Editing a helical minibinder against a DUF4440 protein

The target was a DUF4440 domain-containing protein from Pseudomonadota, possibly a single domain of it.

Target sequence: MATSIHGNQTMNETDEVLAVAGRRATAMMAADVEGVALLLDERCVYTHSSGLTDTKESYIAALRKQAYIYHAVETVAVEHAVIIGHLVILNSVMRVSMTVKATGTSVDRKIKVTEMWVRDQEGPGWKLLISHSTNLA

Starting minibinder: MSKKEEVEDLEKIIKSLEEQKKSLEEQRETVEELLEKSSSDGEFIKFLIEMLKELDIQIEALEKLIEFIEEWIISNFNQ

Modelled complex:
Amino acid sequence: MATSIHGNQTMNETDEVLAVAGRRATAMMAADVEGVALLLDERCVYTHSSGLTDTKESYIAALRKQAYIYHAVETVAVEHAVIIGHLVILNSVMRVSMTVKATGTSVDRKIKVTEMWVRDQEGPGWKLLISHSTNLA
Amino acid sequence: MSKKEEVEDLEKIIKSLEEQKKSLEEQRETVEELLEKSSSDGEFIKFLIEMLKELDIQIEALEKLIEFIEEWIISNFNQ
């Protein structure tokens, strides 16, 4: 039996975060660096599936260089969604399809992603504090 | 939501991450076994050694995430 998000219910904090995560994915595919930057907490720790870790500044710098061209950033399944006060944690399986610009090499794979989203203290909305990707075997 | 429920929810996340860590450790074990059985192909041996290094980096990064979440639990419930 598949787990799914019901789109006809009143939005809760998990639904709000899923919507914001979708806006981040759209901004990534559009190479909208400012749109991505607005959704990252200043303390953001972004760990790629290789295990290498970026800060907000270095991640945004990589996006500005367009080192990767994203064709798909899609949530395949949300395995766990947890709400703790001002924090929402998502454990998801995602599909990422992209081209490495320098080599023209294409990557299309499923990964496990843990995201930690915190409520923005200065206004409405959510900011990404942690993004951690793990390769599926 | 009670603090106990919040801790239980965070523990579900930690369990999921521990499962991911176990998967990486199993992949690492497989690469080690291939390396031990390889005898003569220098390029293949170099490839396997690089895979071990990459898996070690990935396992360490995941351990740091688990530790961060555990510290979050301590910080939020240290009253």
């Amino acid at each position: 039996m598949a787990t799914s998000i019901h789109g006809n219910q009143t939005m809760n904090e998990t639904d709000e975060v899923l919507a914001v995560a979708g806006r981040r994915a759209t901004a990534m595919m559009a190479a909208d660096v400012e749109g991505v930057a607005l959704l990252l907490d200043e303390r953001c720790v972004y760990t790629h599936s290789s295990g290498l870790t970026d800060t907000k500044e270095s991640y945004i710098a990589a996006l500005r260089k367009q080192a990767y061209i994203y064709h798909a950033v899609e949530t395949v399944a949300v395995e766990h969604a947890v709400i703790i006060g001002h924090l929402v944690i998502l454990n998801s399986v995602m599909r990422v399809s992209m081209t490495v610009k320098a080599t023209g090499t294409s990557v299309d794979r499923k990964i496990k992603v843990t995201e930690m989203w915190v409520r923005d203290q200065e206004g409405p909305g959510w900011k990404l504090l942690i993004s951690h990707s793990t390769n599926l075997a | 939501m009670s603090k106990k429920e919040e801790v239980e929810d965070l523990e579900k996340i930690i369990k999921s991450l521990e499962e991911q860590k176990k998967s990486l450790e199993e992949q690492r074990e497989t690469v080690e076994e291939l390396l031990e059985k390889s005898s003569s192909d220098g390029e293949f041996i170099k490839f396997l050694i690089e895979m071990l290094k990459e898996l070690d980096i990935q396992i360490e990064a995941l351990e740091k995430l688990i530790e961060f979440i555990e510290e979050w639990i301590i910080s939020n419930f240290n009253q």

Every structure and outcome here was computed by prediction, and none was measured in an assay.

Trial 1. The starting design, as first incumbent, received Met1→Phe, Leu24→Glu and Gln27→Ile. Met1 had grazed target Ile83, while Leu24 and Gln27, in the binder's first helix, had rested against target Thr134 and Ala137. The set was predicted to diminish binding sharply and was dropped. The variant could not be placed reliably on the target, so its contacts were unknown. A charge in place of a nonpolar contact at position 24 may have contributed.

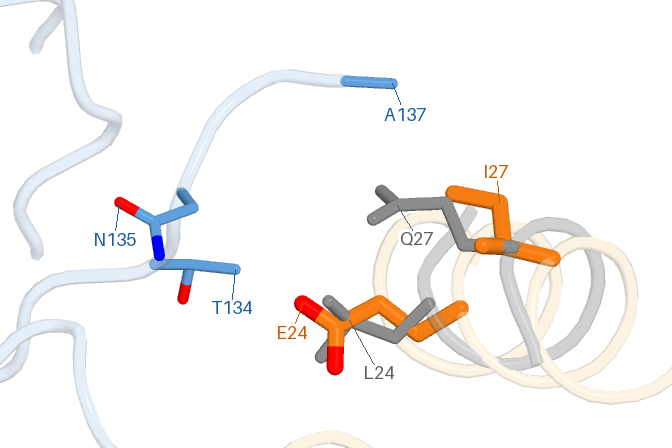
Gln27→Ile and Leu24→Glu near target Thr134, Asn135 and Ala137, with old side chains gray, new ones orange and target residues blue. Here and below, any dashes link polar atoms that lie close in one sampled model; a bond that most other predictions lack is treated as absent in the text.

Trial 2. Leu10→Phe and Leu17→Phe in the first helix accompanied Leu65→Ile and Phe68→His in the second. Leu10 had met target Ile84, and Leu17 had brushed target Thr114. Leu65 had covered target Thr114, Ile130 and His132, and Phe68 target Met116 and Ile130. Predicted binding diminished greatly, and the incumbent stayed. No trustworthy complex emerged. Histidine, being more polar than phenylalanine, may have suited that greasy patch poorly, though any of the edits could have been responsible.

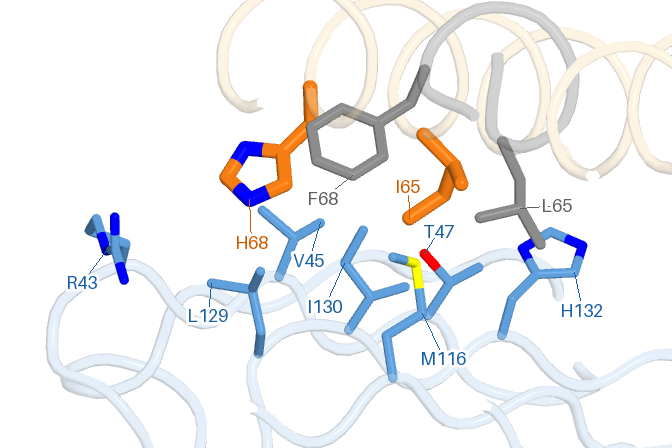
Leu65→Ile and Phe68→His with target Met116, Ile130 and His132.

Trial 3. Ile57→Lys altered a second-helix residue that had lain against target Gly51. This edit was predicted to diminish binding severely and was not kept. The binder's position became uncertain. Lysine trades a compact, branched hydrocarbon for a flexible, charged chain, which this version of the binder apparently could not accommodate, but the old contact did not explain so large an effect.

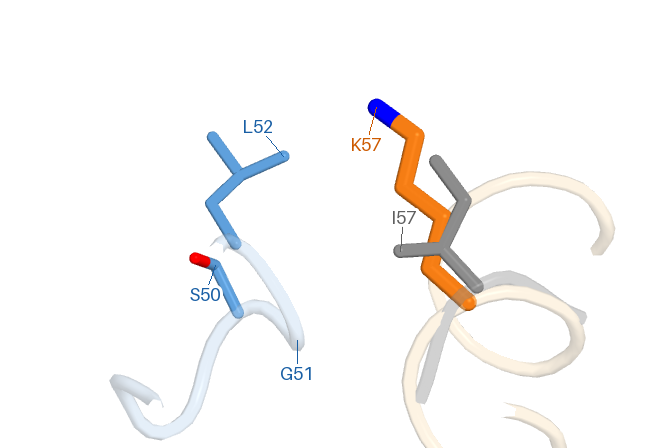
Ile57→Lys beside target Ser50, Gly51 and Leu52.

Trial 4. Gln58→Leu changed the next residue, which had touched Ser50 in a target loop. The edit was predicted to diminish binding steeply, leaving the incumbent in place. There was no dependable structure to inspect. Leucine's side chain cannot form hydrogen bonds, so it was probably a poorer partner than glutamine for the loop's hydroxyls and exposed backbone.

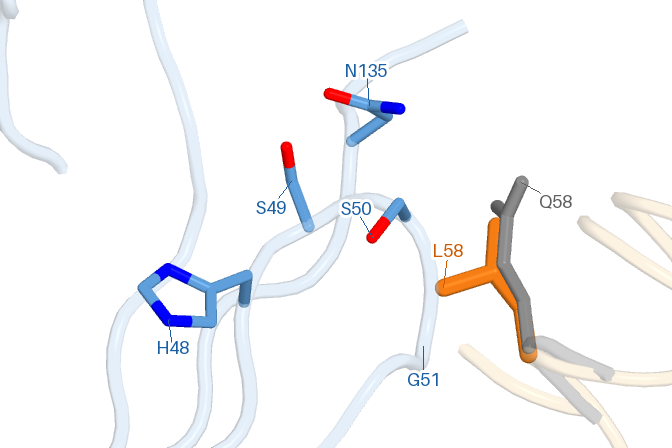
Gln58→Leu near target Ser49, Ser50 and Gly51.

Trial 5. Leu17→Val, Gln27→Arg, Ile57→Leu and Ile69→Ser came together. Leu17 had lightly touched target Thr114, and the other three had contacted target Ala137, Gly51 and Met116, respectively. Together they were predicted to diminish binding heavily and were discarded. The modelled arrangement was unreliable. Serine would offer the target's methionine far less nonpolar surface than isoleucine did, one possible cost among several.

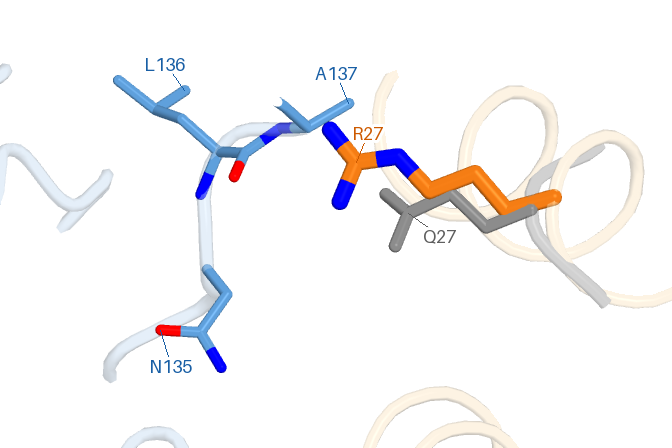
Gln27→Arg near target Asn135, Leu136 and Ala137.

Trial 6. The edits were Glu6→Gln, Leu65→Met and Phe68→Arg. Glu6 had leaned on target Ile84, while Leu65 and Phe68 had shared the strand surface formed by target Thr114, Met116, Ile130 and His132. The combination was predicted to diminish binding by a wide margin, so the starting design remained the incumbent. No clear binding mode was found. Arginine was a plausible culprit, since burying its charge against methionine and isoleucine would be costly.

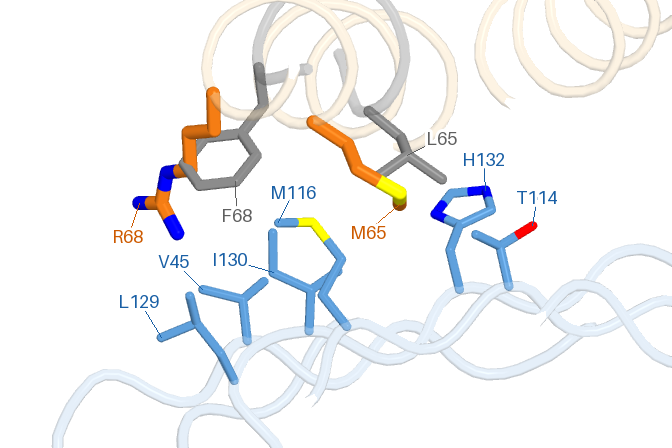
Leu65→Met and Phe68→Arg with target Thr114, Met116, Ile130 and His132.

Trial 7. Glu6→Arg, Val7→Leu, Asp9→Thr and Ser23→Phe all fell in the first helix. Glu6 and Asp9 had contacted target Ile84 and Val82, Val7 had had no consistent partner, and Ser23 had skimmed target Ala137. The set was predicted to boost binding and became the incumbent. Arg6 and Thr9 both lay against target Val82, Phe23 reached target Leu136, and Leu7 still had no regular contact. The binder's Ile13, Gln27 and Ile69 lost their hold on target Val82, Ala137 and Met116, respectively. Removing acids from beside nonpolar residues may have helped, as may the new aromatic surface, but the credit could not be divided.

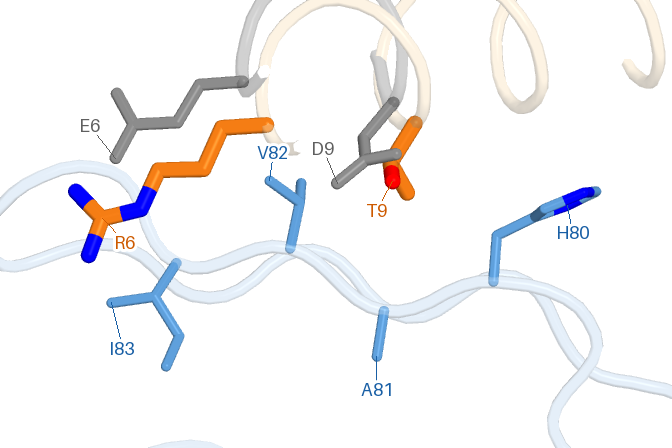
Glu6→Arg and Asp9→Thr along target His80, Ala81, Val82 and Ile83.

Trial 8. Lys12→Leu, Ile13→Lys and Phe23→Tyr were applied next. Lys12 had touched target His80, Ile13 had nestled among target His80, Ile89 and Asn91, and Phe23 had met target Leu136. The trio was predicted to diminish binding drastically and was set aside. The complex was too uncertain to read. Lysine at position 13 may have put a charge where the target's strands favored a hydrocarbon.

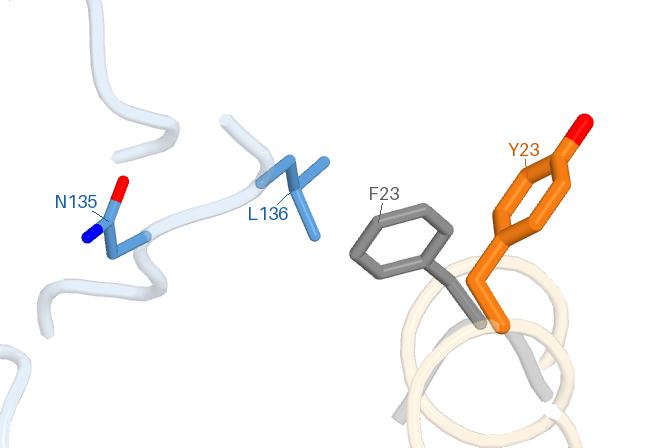
Phe23→Tyr beside target Asn135 and Leu136.

Trial 9. Lys12→Ser and Ile13→Tyr changed the same pair by target His80, along with Gln20→Ile. Gln20 had contacted target Lys112 and Leu136 and hydrogen-bonded to target Thr134. Binding was predicted to diminish greatly, and the incumbent stood. The variant found no convincing placement. Isoleucine could not have reproduced the glutamine's hydrogen bond, and tyrosine may have been too bulky for position 13.

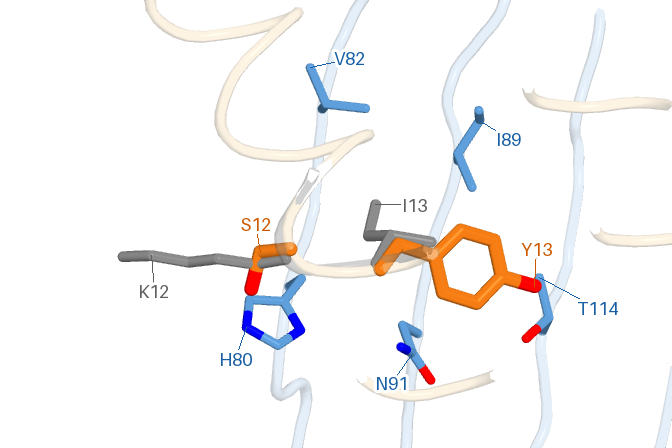
Ile13→Tyr and Lys12→Ser near target His80, Val82, Ile89 and Asn91.

Trial 10. Glu54→Arg, Leu62→Tyr and Phe77→Leu were spread along the second helix. Glu54 had only grazed target Ser50, whereas Leu62 had rested on target His132 and Phe77 on target Ile84. These edits were predicted to diminish binding sharply and were not carried forward. New contacts could not be assigned. A large ring at position 62 might have crowded the histidine, although the other edits were not ruled out.

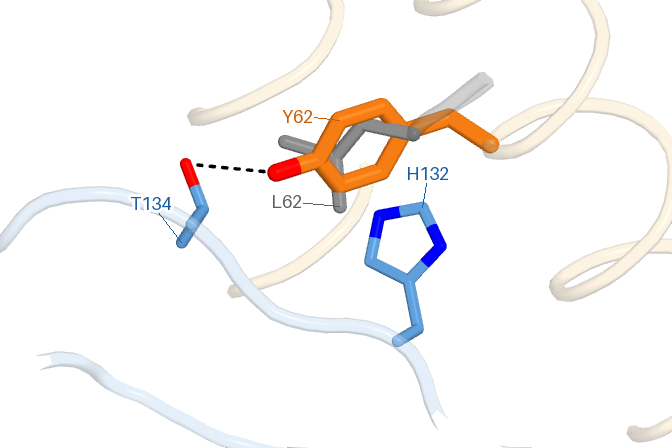
Leu62→Tyr with target His132 and Thr134.

Trial 11. This variant combined Ser16→Ala, Leu17→Asn, Gln20→Ala and Leu65→Val. Ser16 had made glancing contact with target Glu79, Asn91 and Lys112, as had Leu17 with target Thr114. Gln20 had bonded to target Thr134, and Leu65 had covered target Thr114, Ile130 and His132. The changes were predicted to diminish binding severely, and the incumbent was retained. No reliable complex was obtained. The alanines removed hydrogen-bonding groups and valine shortened a nonpolar contact, either of which could have loosened the fit.

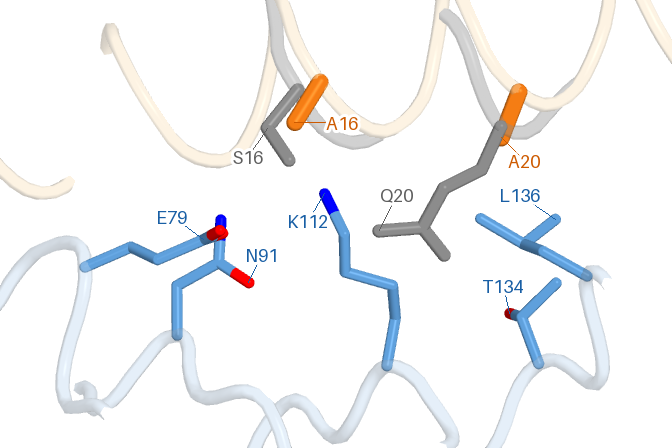
Gln20→Ala and Ser16→Ala near target Glu79, Asn91, Lys112 and Thr134.

Trial 12. Arg6→Tyr, Gln20→Asn and Phe68→Tyr replaced residues that had faced, in turn, target Val82, the area around target Thr134, and target Met116 and Ile130. Predicted binding diminished steeply, so the set was dropped. The binder's placement was again doubtful. Even conservative edits can matter: asparagine carries glutamine's amide on a shorter arm that may not have reached, and tyrosine at position 68 brought a hydroxyl toward a nonpolar patch.

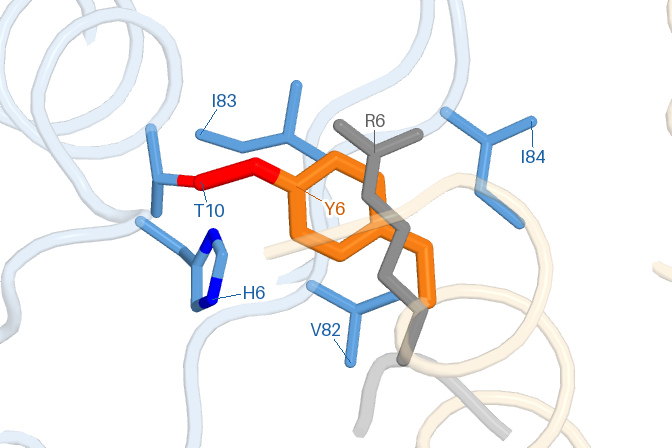
Arg6→Tyr near target Val82, Ile83 and Ile84.

Trial 13. Gln58→Arg, Ala61→Arg, Phe68→Tyr and Ile69→Ala all lay in the second helix. Gln58 had met target Ser50, and Ala61 had sat just within reach of target Thr47, Gly51 and His132. Phe68 had covered target Met116 and Ile130, with Ile69 brushing the same methionine. The group was predicted to diminish binding heavily and was discarded. Its structure could not be trusted. There may have been too little room for arginine where an alanine already approached the target.

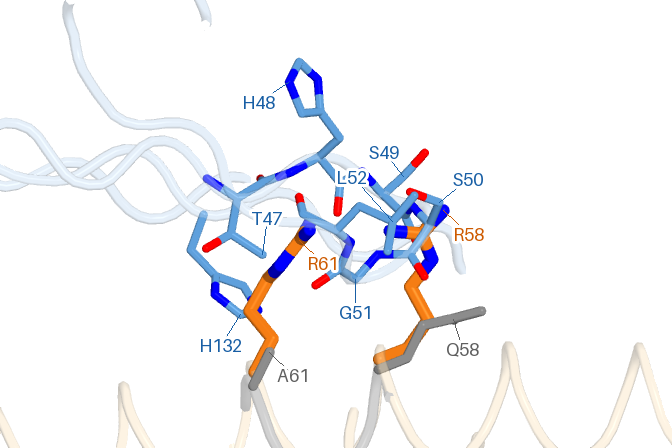
Gln58→Arg and Ala61→Arg near target Thr47, Ser50, Gly51 and His132.

Trial 14. The edits were Leu17→Asn, Ile57→Lys and Trp72→Leu. Leu17 had grazed target Thr114, Ile57 had lain against target Gly51 and Leu52, and Trp72 had spanned target Ile84 and Leu87. This combination was predicted to boost binding and took over as incumbent. Asn17 hydrogen-bonded to target Thr114, Lys57 stayed against target Gly51, and Leu72 kept the contact with target Leu87. Elsewhere, the binder's Ser16 gained a hydrogen bond to target Lys112, Gln58 reached target Ser49, and Ile69 regained target Met116. The binder's Ile13 and Phe23 parted from target Ile89 and Leu136. Pairing an amide with the threonine hydroxyl may have helped, and the smaller Leu72 may have let the helices settle differently. Context evidently mattered, since Ile57→Lys alone in trial 3 and Leu17→Asn with other partners in trial 11 had both been rejected.

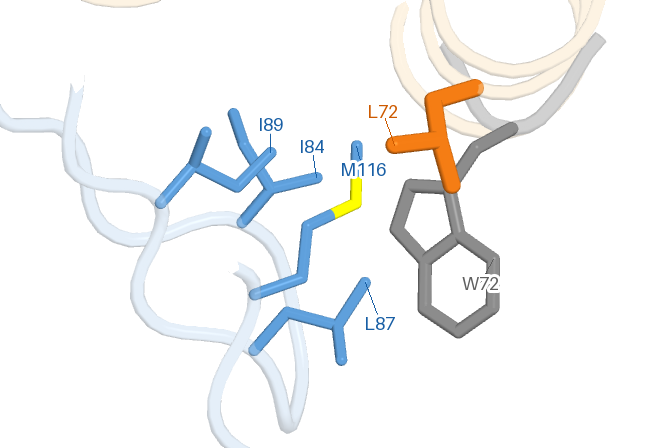
Trp72→Leu with target Ile84, Leu87, Ile89 and Met116.

Trial 15. Gln20→Arg, Leu65→His, Leu72→Gln and Asn76→Asp were tried together. Gln20 had contacted target Thr134, Leu65 target Thr114 and His132, Leu72 target Leu87, and Asn76 target Ile84. They were predicted to diminish binding drastically, and the incumbent held. The model gave no dependable arrangement. Making both leucines polar and setting an acid beside the target's isoleucine probably eroded the hydrophobic side of the interface.

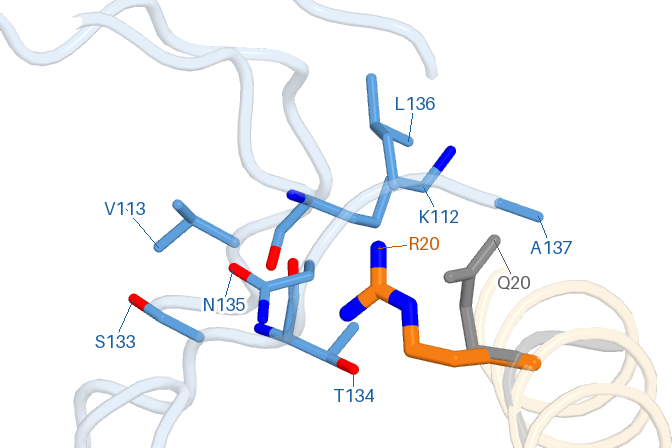
Gln20→Arg near target Lys112, Thr134, Asn135 and Leu136.

Trial 16. Gln58→Tyr replaced a residue that had touched target Ser49 and Ser50 and hydrogen-bonded to the latter's backbone. The edit was predicted to diminish binding and was not adopted. Tyr58 spread over target Thr47, Ser50, Gly51, His132 and Thr134 and bonded to the backbone of target Ser49 and Ser133, while the binder's Thr9 picked up target His80. However, the binder's Ser16 lost its hydrogen bonds to target Asn91 and Lys112. The ring may have shifted the binder, improving its own surroundings at the expense of the other helix.

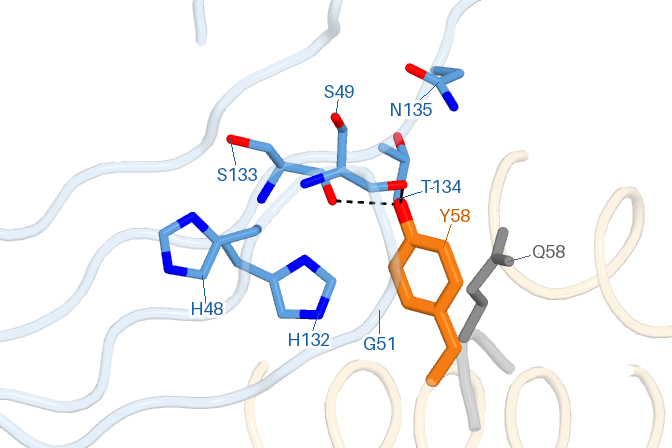
Gln58→Tyr among target Ser49, Gly51, His132, Ser133 and Thr134.

Trial 17. Arg6→Trp, Lys12→Arg, Gln58→Asn and Leu72→Ala made up this trial. Arg6 had lain across target Val82 and Ile84, Lys12 had touched target His80, Gln58 had bonded to the backbone of target Ser50, and Leu72 had met target Leu87. The set was predicted to diminish binding greatly and was dropped. No credible complex resulted. Asparagine and alanine may both have been too short to preserve the old contacts.

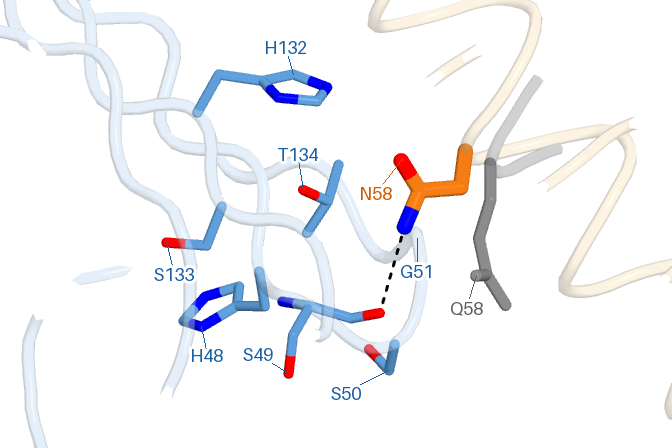
Gln58→Asn near target Ser49, Ser50 and Gly51.

Trial 18. Leu62→Thr changed a second-helix residue that had rested on target His132. The edit was predicted to boost binding, and the variant became the incumbent. Thr62 stayed against the histidine and now also hydrogen-bonded to it, while the binder's Gln20 gained a bond to the backbone of target Asn135. Threonine probably suited this spot because it offered both a methyl group for contact and a hydroxyl for the imidazole, with little bulk.

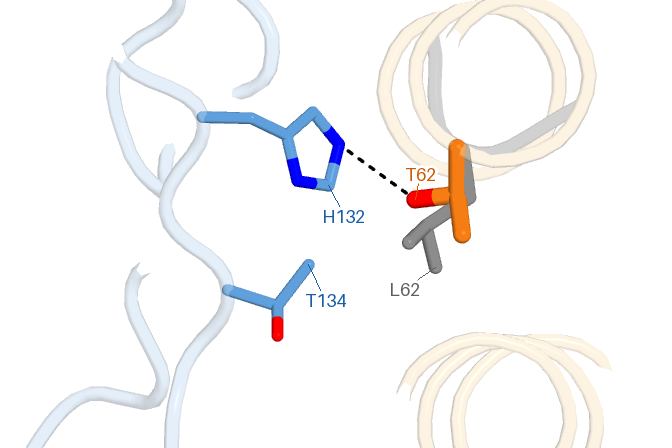
Leu62→Thr with target His132 and Thr134.

The best design overall came from trial 18 and carried Glu6→Arg, Val7→Leu, Asp9→Thr, Leu17→Asn, Ser23→Phe, Ile57→Lys, Leu62→Thr and Trp72→Leu. Together these were predicted to boost binding greatly over the start, and the interface was modelled with confidence.

Final minibinder: MSKKERLETLEKIIKSNEEQKKFLEEQRETVEELLEKSSSDGEFIKFLIEMLKELDKQIEATEKLIEFIEELIISNFNQ

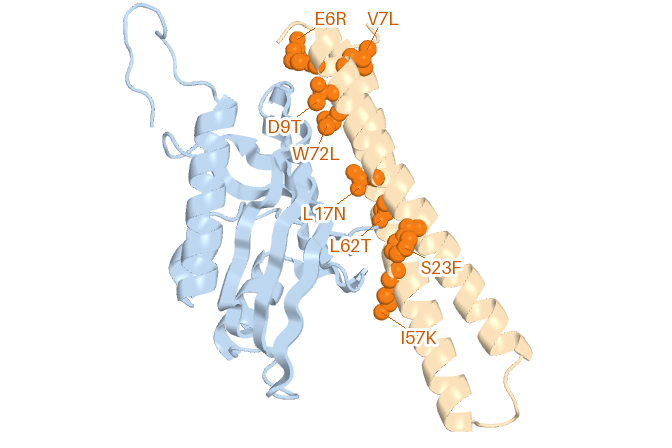
The whole final complex, with the target pale blue, the binder pale orange and side chains that differ from the start shown as orange spheres.

The predictions favored a binder that matched the polar and nonpolar parts of this target's strands separately. On the polar part, they favored small or medium hydrogen-bonding side chains: binder Ser16 for target Asn91 and Lys112, Asn17 for target Thr114, Gln20 for target Thr134 and the Asn135 backbone, Gln58 for the backbone of target Ser50, and Thr62 for target His132. Single edits supported glutamine at position 58 and threonine at position 62 most directly.

Hydrophobic side chains were favored elsewhere: binder Leu10 on target Val82 and Ile84, Ile13 by target His80 and Asn91, Leu65 on target Thr114 and His132, and Phe68, Ile69 and Leu72 over target Met116, Ile130 and Leu87. At the edges, the preferred design placed Arg6 and Thr9 by target Val82, Phe23 by target Ala137, and Asn76 and Phe77 by target Ile84.

The predictions argued against leucine or tyrosine at binder position 58, and against lysine at position 57 as a lone edit to the starting design. Every variant that replaced Ile13, Gln20, Leu65 or Phe68 also fared far worse, but each carried other edits, so the case for keeping them, and for keeping charges off the nonpolar patch, remained an inference.